# Reading a nanobody interface, mutation by mutation

The target is restriction endonuclease subunit S from Companilactobacillus, possibly a single domain of it. The binder is a nanobody, with three variable loops, CDR1 to CDR3.

Target sequence: MVPEIRFADFTGDWEQRKSGEIFSSTSKKGYPELPVLSVTQDHGVVKRENLNIDIKYDKTTLKNYKLVSNGDFIISLRSFQGGFELSRTRGIVSPAYTVFEFKNPREHNHEFWKNWFKTFKFIQSLKTITFGIRDGKSISFSEFKSLRNTFPADVKEQEQIGNLLEKIDSVINLQHEQLNKLESLKKYLLQKLFI

Starting nanobody: DVQLVESGGGVVQPGGSLRLSCVASGYSISYLIMGWYRQAPGKEREKVAHIEGASTTDYADSAKGRFTISRDESKNTVYLQMNSLRPEDTAAYYCRAFDEYTARQYWGQGTLVTVSS

Here is the predicted structure of the unmutated complex.
Amino acid sequence: MVPEIRFADFTGDWEQRKSGEIFSSTSKKGYPELPVLSVTQDHGVVKRENLNIDIKYDKTTLKNYKLVSNGDFIISLRSFQGGFELSRTRGIVSPAYTVFEFKNPREHNHEFWKNWFKTFKFIQSLKTITFGIRDGKSISFSEFKSLRNTFPADVKEQEQIGNLLEKIDSVINLQHEQLNKLESLKKYLLQKLFI
Amino acid sequence: DVQLVESGGGVVQPGGSLRLSCVASGYSISYLIMGWYRQAPGKEREKVAHIEGASTTDYADSAKGRFTISRDESKNTVYLQMNSLRPEDTAAYYCRAFDEYTARQYWGQGTLVTVSS
């Protein structure tokens, strides 16, 4: 198995392995001072404080929340629609979330895997473990372990793919910001240049 | 969309008890932050309690020690057990669901609780 488009100097078939060979779940607790995180549809991993909900749990409750380190992945509470998100924020999440990390982080690139989880092929594979669905079912790590992933064995190839897509995402985000600024400017001018 | 229907309100004497129910439809309460709010005549709506996950709860000071929020996932229902009721607990009680994934909230239509001798 090889991709239709490939960076120069990479050869050989991509590997296929089950998630359980690549990732481990994590459930470290005892960090009640860290910010509480949530996984959202439109913005991925965010701090819960940014959602404007009226909830204040005490430290006794929060000590049972799971640690999320920079570079961990979190499975959203609506995971059959996707929502495997990379966190670049250190924080804690409720026990309802599944948190996982690479078994061998030197062999894998975070940005490659972030984008693999967004591929049509990966999202279609979620249907094999969410058949007979209750809407809103979260995928457990045990269920995720059985899914197959296809990836380049050479971490340098992963890095080149990840770096390219990260750069493209940065340009997309910059263009959205510029569009929003221009739309706001036009709205202002329509209000001020006309009677 | 999540729809919420409250029940269990009524008239009770001081010191009495009531159990409110909130039946949710359209989505599983397992993945929502569920709560109870109340609004007395002439006052702002205020938090009473929230529940997240199996047993992660938060209570307003006025409810601590007297009220217990709980849930039954098999019935998609959230409860508020209210004990040692006082006249100042008289209010319309509303069920709220907050969906962190969409950042949306949903409200029930309310159930009236009157505490009077």
């Amino acid at each position: 198995m090889v991709p239709e488009i490939r960076f120069a100097d990479f050869t050989g078939d991509w590997e296929q392995r089950k998630s359980g060979e690549i990732f481990s779940s994590t459930s470290k607790k005892g960090y009640p001072e860290l910010p509480v995180l949530s996984v959202t549809q439109d913005h991925g991993v965010v701090k819960r404080e940014n959602l404007n909900i009226d909830i204040k749990y005490d430290k006794t409750t929060l000590k049972n929340y799971k640690l999320v380190s920079n570079g961990d992945f979190i499975i959203s509470l609506r995971s059959f629609q996707g929502g495997f998100e990379l966190s670049r924020t250190r924080g804690i999440v409720s026990p309802a979330y599944t948190v996982f990390e690479f078994k061998n982080p030197r062999e894998h690139n975070h940005e490659f895997w972030k984008n693999w989880f967004k591929t049509f092929k990966f999202i279609q594979s979620l249907k094999t473990i969410t058949f007979g669905i209750r809407d809103g079912k979260s995928i457990s790590f045990s269920e995720f372990k059985s899914l197959r992933n296809t990836f380049p064995a050479d971490v340098k190839e992963q890095e080149q793919i990840g770096n390219l897509l990260e750069k493209i995402d940065s340009v997309i985000n910059l263009q959205h910001e510029q569009l929003n600024k221009l739309e706001s400017l036009k709205k202002y001018l329509l209000q001020k240049l006309f009677i | 969309d999540v729809q919420l229907v409250e029940s269990g309100g009524g008239v009770v004497q001081p010191g009495g008890s009531l159990r409110l129910s909130c039946v949710a439809s359209g989505y599983s309460i397992s993945y929502l932050i569920m709560g109870w709010y109340r609004q007395a005549p002439g006052k702002e709506r205020e938090k009473v309690a929230h529940i997240e996950g199996a047993s992660t709860t938060d209570y307003a000071d006025s409810a601590k020690g007297r009220f217990t929020i709980s849930r039954d996932e098999s019935k998609n229902t959230v409860y508020l057990q209210m004990n040692s009721l006082r006249p100042e607990d008289t209010a319309a009680y509303y069920c709220r669901a907050f969906d962190e994934y969409t950042a949306r909230q949903y409200w029930g239509q309310g159930t009236l609780v009157t505490v009077s001798s």

Each chain is numbered sequentially, without an antibody numbering scheme. The site is mostly loops, including target T40, Q41, I53 to D58 and S76 to R78, with R48 and L51 in a helical part.

All structures and all verdicts on binding come from computation, not measurement. Each mutant is compared with the template, the best design so far. Mutations are always in the binder.

## 1. S30A + A54L + A103V

What happens when S30 and A54, which have no steady contacts, change along with A103, which grazes target L51?

Predicted affinity is higher, and this mutant becomes the template. V103 packs against target T40 and L51, while A30 and L54 make no lasting contact. Valine's extra nonpolar surface probably helps, although it is not tested alone.

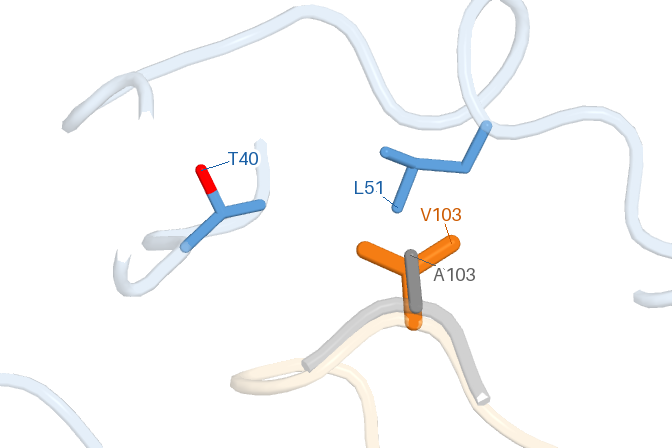
A103V beside target T40 and L51, with the old side chain gray, the new one orange and target residues blue. Throughout, dashed lines are the polar contacts of just the one model drawn; only those that persist from model to model count as bonds in the text.

## 2. E52Y + V103F

E52 forms a salt bridge with target R48 and hydrogen bonds with Y57, Y65 and S94, while V103 rests on target T40 and L51. How do aromatic rings fare here?

Predicted binding is greatly reduced, and the template stays. The complex cannot be placed reliably, so the new contacts are unknown. Lost charge pairing or crowding could be responsible.

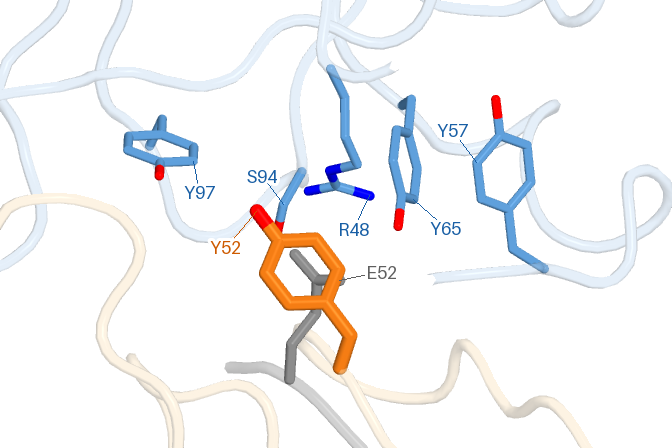
E52Y with target R48, Y57, Y65, S94 and Y97.

## 3. Y27K + D99W

Y27 packs against target R78 and hydrogen-bonds to it, and D99 pairs with its charge. What follows from replacing both?

The pair is predicted to be harmless, but without a gain it is not kept. Neither new residue holds a contact. These links to target R78 seem dispensable here, unless new binder contacts with target I53 and Y57 compensate.

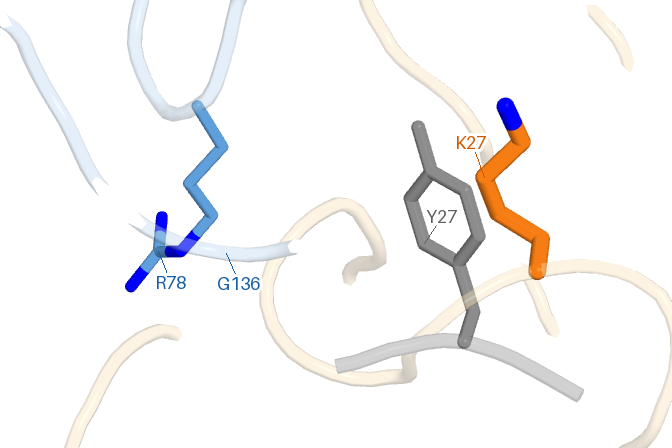
Y27K with target R78 and G136.

## 4. S28D + V103P

S28 has no steady partner, and V103 touches target T40 and L51. What do aspartate and proline do?

Predicted binding is essentially unchanged, as is the template. D28 finds no partner, and P103 keeps only target L51. A compact nonpolar residue may be enough at 103.

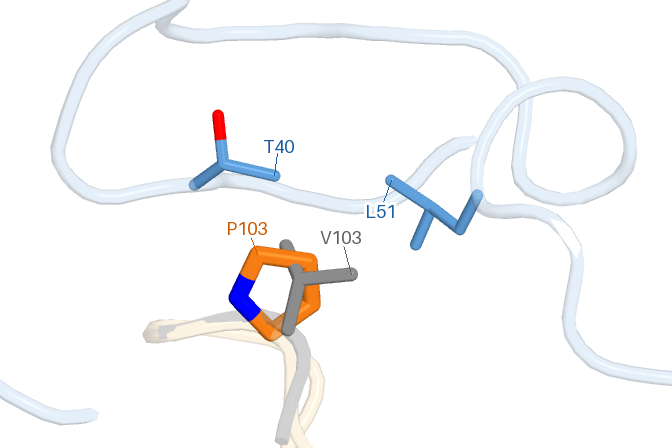
V103P with target T40 and L51.

## 5. Y31S + I33Y + E52M

Y31 lies along target G136 to S138, I33 meets target I55, and E52 pairs with target R48 amid hydrogen bonds. How does this triple mutant compare?

Its predicted affinity is lower, so it is dropped. S31 touches target R78 and G136, Y33 still meets I55, and M52 shifts to L77. Methionine cannot replace glutamate's polar bonds, a plausible cost alongside the missing ring at 31.

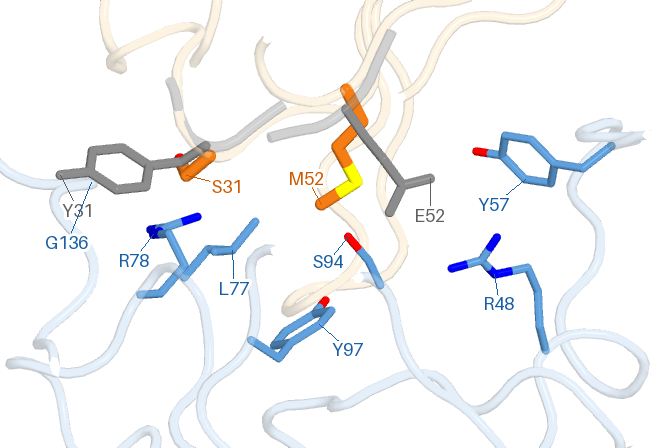
Y31S and E52M near target R48, Y57, L77, R78 and G136.

## 6. Y101N + Q105L

Y101 packs against target T40, Q41, S76 and R78, and its backbone bonds to that of Q41. Q105 has no steady contact. What comes of changing both?

Predicted binding is improved, giving a new template. N101 keeps the backbone bond and touches target Q41 and R78. L105 and binder R96 now pack against target I53, and binder H50 hydrogen-bonds to target Y57. Leucine meeting isoleucine is a likely source of the gain.

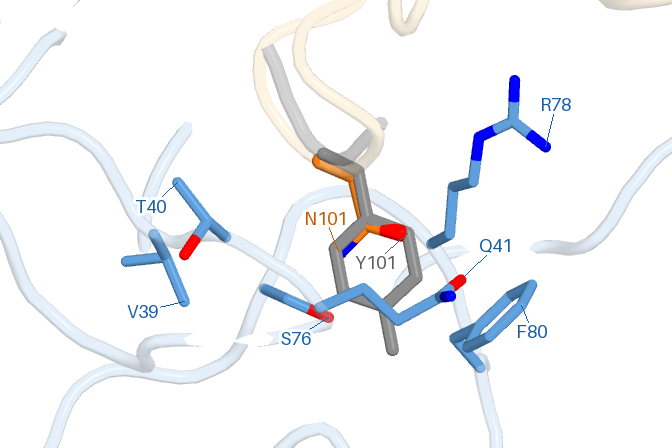
Y101N with target T40, Q41, S76 and R78.

## 7. Y27W + D58N + F98Y

Y27 contacts target R78, and F98 covers target L51, I53 and I55. Binder D58 packs against target Y57 and hydrogen-bonds to T61 and the backbone of the target's own D58. Do related side chains behave alike?

Together they are predicted to be very harmful and are discarded. W27 loses the hydrogen bond to target R78, Y98 loses target L51, and N58 only brushes its former partners. Position 27 has already tolerated lysine, so suspicion falls more on 58 and 98.

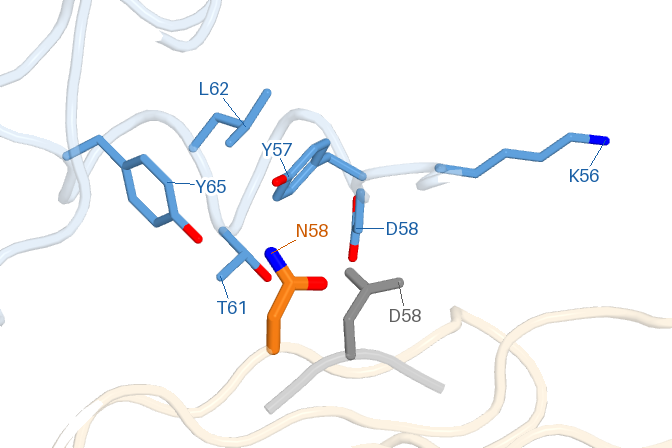
D58N with target Y57, D58 and T61.

## 8. I29S + Y31L

I29 has no regular contact, whereas Y31 packs along target G136 to S138 and bonds to the S138 backbone. What do smaller residues do?

Predicted affinity is lower, and the template stands. The nanobody shifts, with S29 reaching target R78 and L31 just skimming L77. Tyrosine may anchor CDR1, or I29 may support the loop's shape.

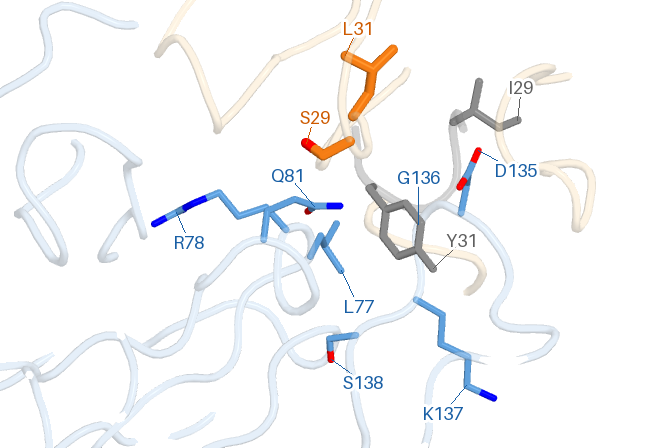
I29S and Y31L near target L77, R78 and G136 to S138.

## 9. D58M + V103L

Binder D58 bonds to target T61 and the D58 backbone, though close to a like charge. V103 sits on target T40 and L51. How do methionine and leucine compare?

Predicted binding is sharply reduced, and neither is kept. L103 retains valine's partners, while M58 packs against target Y57 and D58 without hydrogen bonds. Those bonds may matter more than relief from charge repulsion.

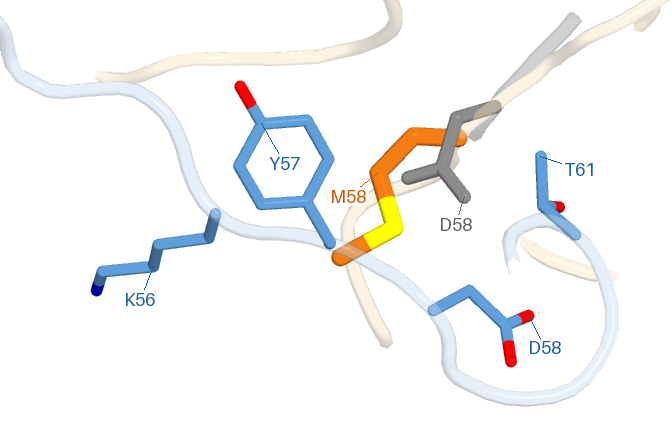
D58M with target K56, Y57, D58 and T61.

## 10. D58I + D99E

What if binder D58, bonded to the target at D58 and T61, becomes isoleucine while D99, paired with target R78, grows longer?

Predicted affinity is much lower, so the template remains. E99 preserves the salt bridge, whereas I58 offers only packing against target K56 and Y57. Position 58 is the likelier cause.

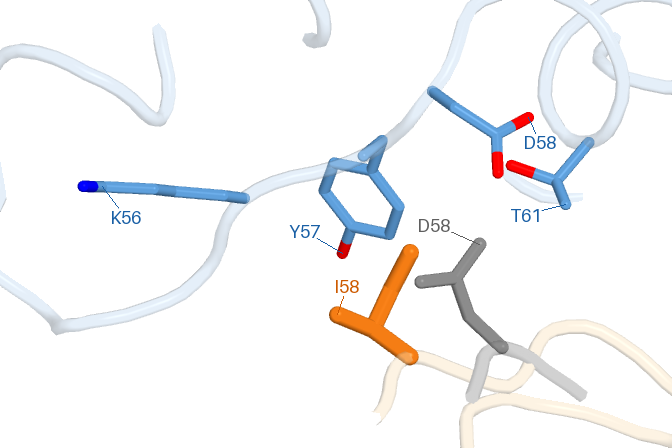
D58I with target K56, Y57, D58 and T61.

## 11. Y27E + I33L + E100I

Y27 touches target R78, and I33 touches target I55. E100 pairs with target R48 and hydrogen-bonds to S38 and Y97. What is the effect of replacing all three?

The combination is predicted to be highly harmful and is set aside. No trustworthy arrangement of the complex emerges. Isoleucine cannot make the polar bonds of E100, a reasonable but unconfirmed explanation.

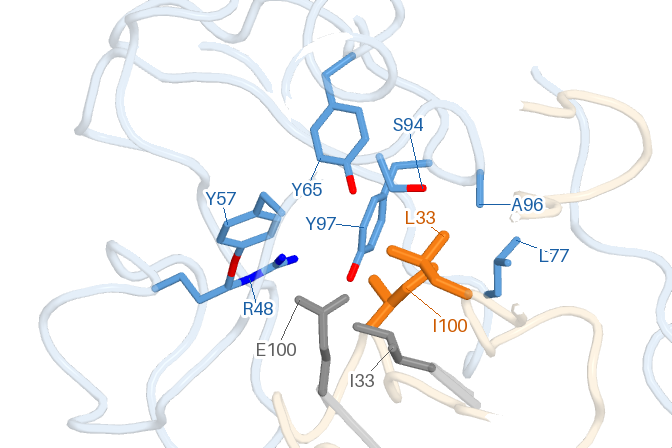
E100I and I33L near target R48, Y57, Y65 and Y97.

## 12. R96S + D99F

R96 packs against target I53, and D99 pairs with target R78. How do serine and phenylalanine perform?

Predicted binding is greatly reduced, leaving the template in place. Neither new residue holds a contact, and binder F98 loses target L51. Since 99 tolerated tryptophan in mutant 3, R96S is the stronger suspect, perhaps because arginine supports CDR3.

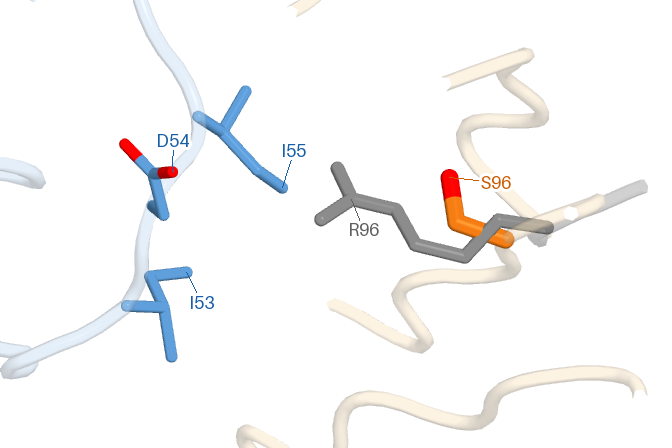
R96S with target I53, D54 and I55.

## 13. H50V + D99I

H50 packs against target I55 and Y57 and hydrogen-bonds to the latter, while D99 pairs with target R78. What do branched nonpolar residues bring?

Predicted affinity is far lower, and the mutant is dropped. V50 hardly reaches either partner, and I99 has none. Valine probably lacks the reach, as well as the polar ring, that histidine offers.

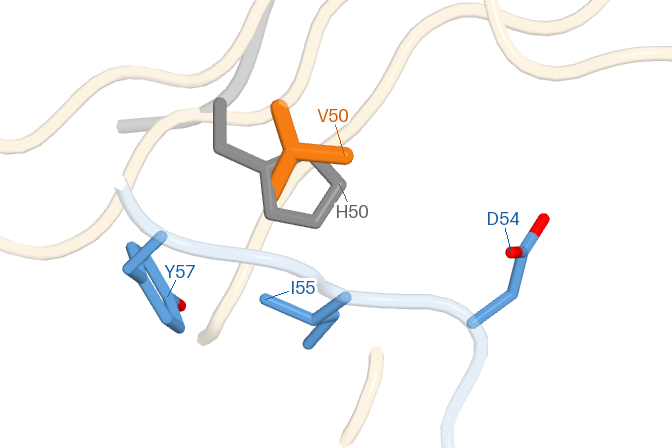
H50V with target D54, I55 and Y57.

## 14. S55D + N101Y

S55 has no steady contact, and N101 touches target Q41 and R78. What happens with an acid at 55 and tyrosine back at 101?

The pair is predicted to be helpful and becomes the template. Y101 regains target T40 and S76. D55 has no partner, but neighbouring binder L54 now packs against target P95 and A96. Either patch could explain the gain, and the result suggests that mutant 6 owed more to L105 than to N101.

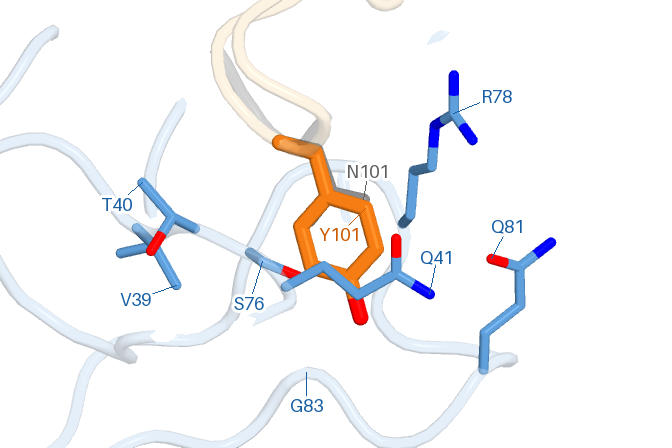
N101Y with target T40, Q41, S76 and R78.

## 15. I33T + D58S + R96Y

I33 grazes target R48, I55 and Y57, and R96 grazes target I53 and I55. Binder D58 bonds to the target at D58 and T61. How do three hydroxyl-bearing residues fare?

Predicted binding is strongly reduced, and none is kept. Y96 packs against target I55, but T33 loses contact and S58 scarcely touches target D58 and T61. Serine may be too short to stand in for aspartate.

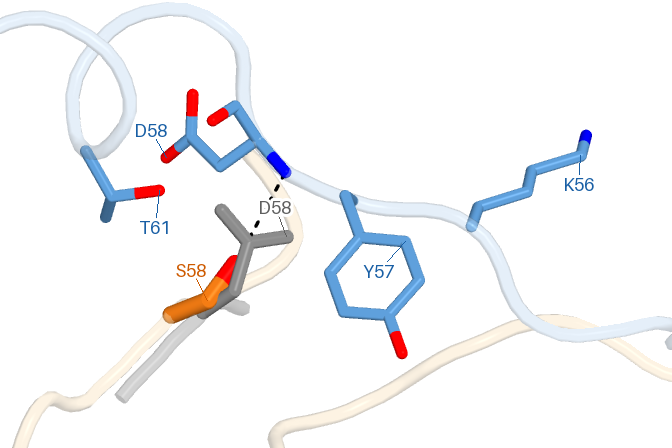
D58S with target K56, Y57, D58 and T61.

## 16. E52M + F98V

E52 pairs with target R48 and bonds to Y65, while F98 packs against target I53 and I55. What do methionine and valine change?

Predicted affinity is much lower, so the template holds. V98 keeps the same partners with less surface, and M52 merely packs against target Y57 and S94. The missing salt bridge is again a likely cost.

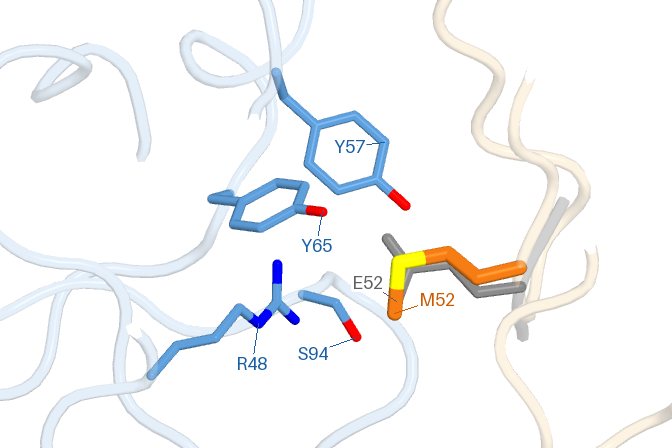
E52M with target R48, Y57, Y65 and S94.

## 17. D58G + Y59H + L105R

Binder D58 bonds to the target at D58 and T61, Y59 brushes target D58, and L105 rests on target I53. Where do these mutations lead?

They are predicted to be very harmful and are not adopted. G58 and H59 hold no contacts, while R105 trades packing for hydrogen bonds to the target backbone at L51 and N52. The new bonds apparently cannot offset the losses.

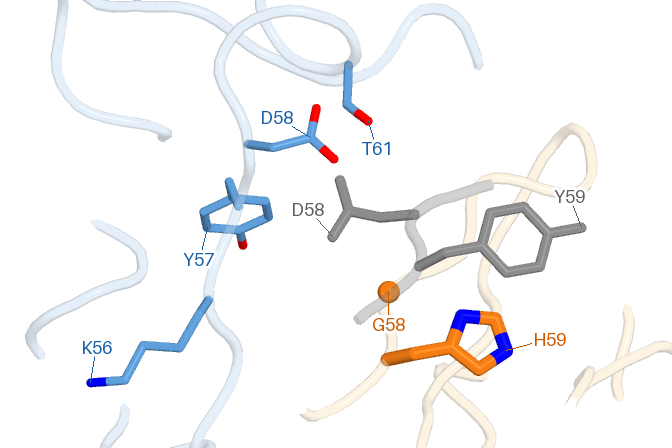
D58G and Y59H with target K56, Y57, D58 and T61.

## 18. Y31W + Y101N + L105S

Y31 touches target L77 and G136, Y101 spans target T40, Q41, S76 and R78, and L105 meets target I53. What results from enlarging the first and shrinking the others?

Predicted binding is reduced, and the template stays. W31 spreads onto target R78, K137 and S138 and bonds to the G136 backbone. However, N101 gives up target T40 and S76, and S105 loses I53. The lost CDR3 packing probably outweighs any benefit from tryptophan.

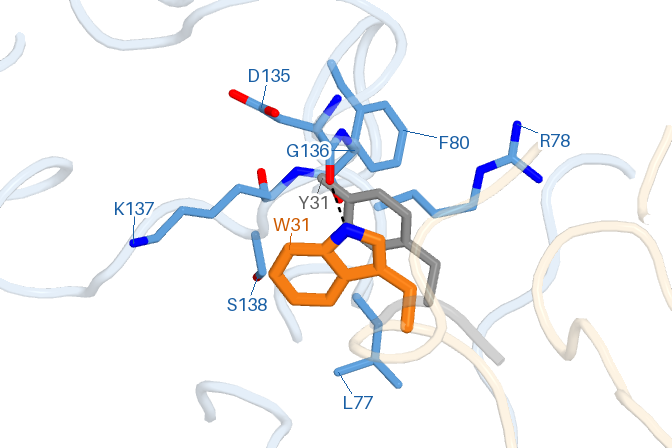
Y31W with target L77, R78 and G136 to S138.

## The best design and what the predictions favor

Mutant 14 is the best overall, carrying S30A + A54L + S55D + A103V + Q105L. Its predicted affinity is far higher than that of the start, and its interface is modelled with confidence.

Final nanobody: DVQLVESGGGVVQPGGSLRLSCVASGYSIAYLIMGWYRQAPGKEREKVAHIEGLDTTDYADSAKGRFTISRDESKNTVYLQMNSLRPEDTAAYYCRAFDEYTVRLYWGQGTLVTVSS

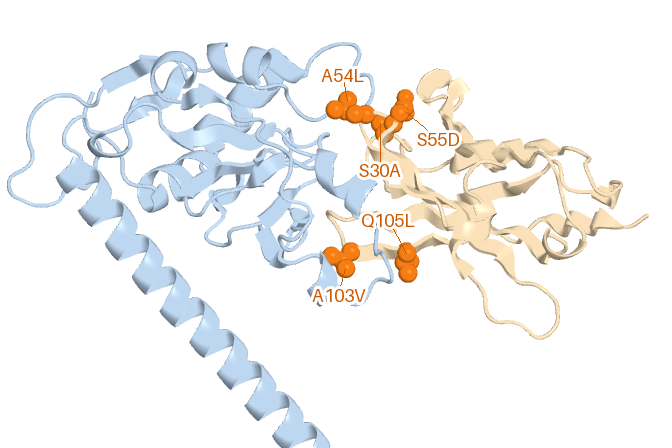
The final complex, with the target pale blue, the binder pale orange and side chains that differ from the start as orange spheres.

Because mutations came in groups, the lessons for single positions are inferences. The predictions favor acids at binder 52 and 100, both paired with target R48 and hydrogen-bonded to nearby tyrosines. They also favor aspartate at binder 58, bonded to target T61 and the D58 backbone. Every mutant replacing it has much lower predicted affinity, despite the like charge nearby.

Around these polar anchors, the favored binder residues are H50 against target I55 and Y57, F98 and L105 against target I53, and a compact nonpolar residue at 103 against target L51. Binder Y101 covers target T40, Q41, S76 and R78, Y31 meets target L77 and G136, and L54 reaches target P95 and A96.

The predictions argue against removing the acids at 52, 58 and 100, shrinking H50 or Y31, replacing R96, or making 105 polar again. Binder positions 27, 28 and 99 appear more forgiving.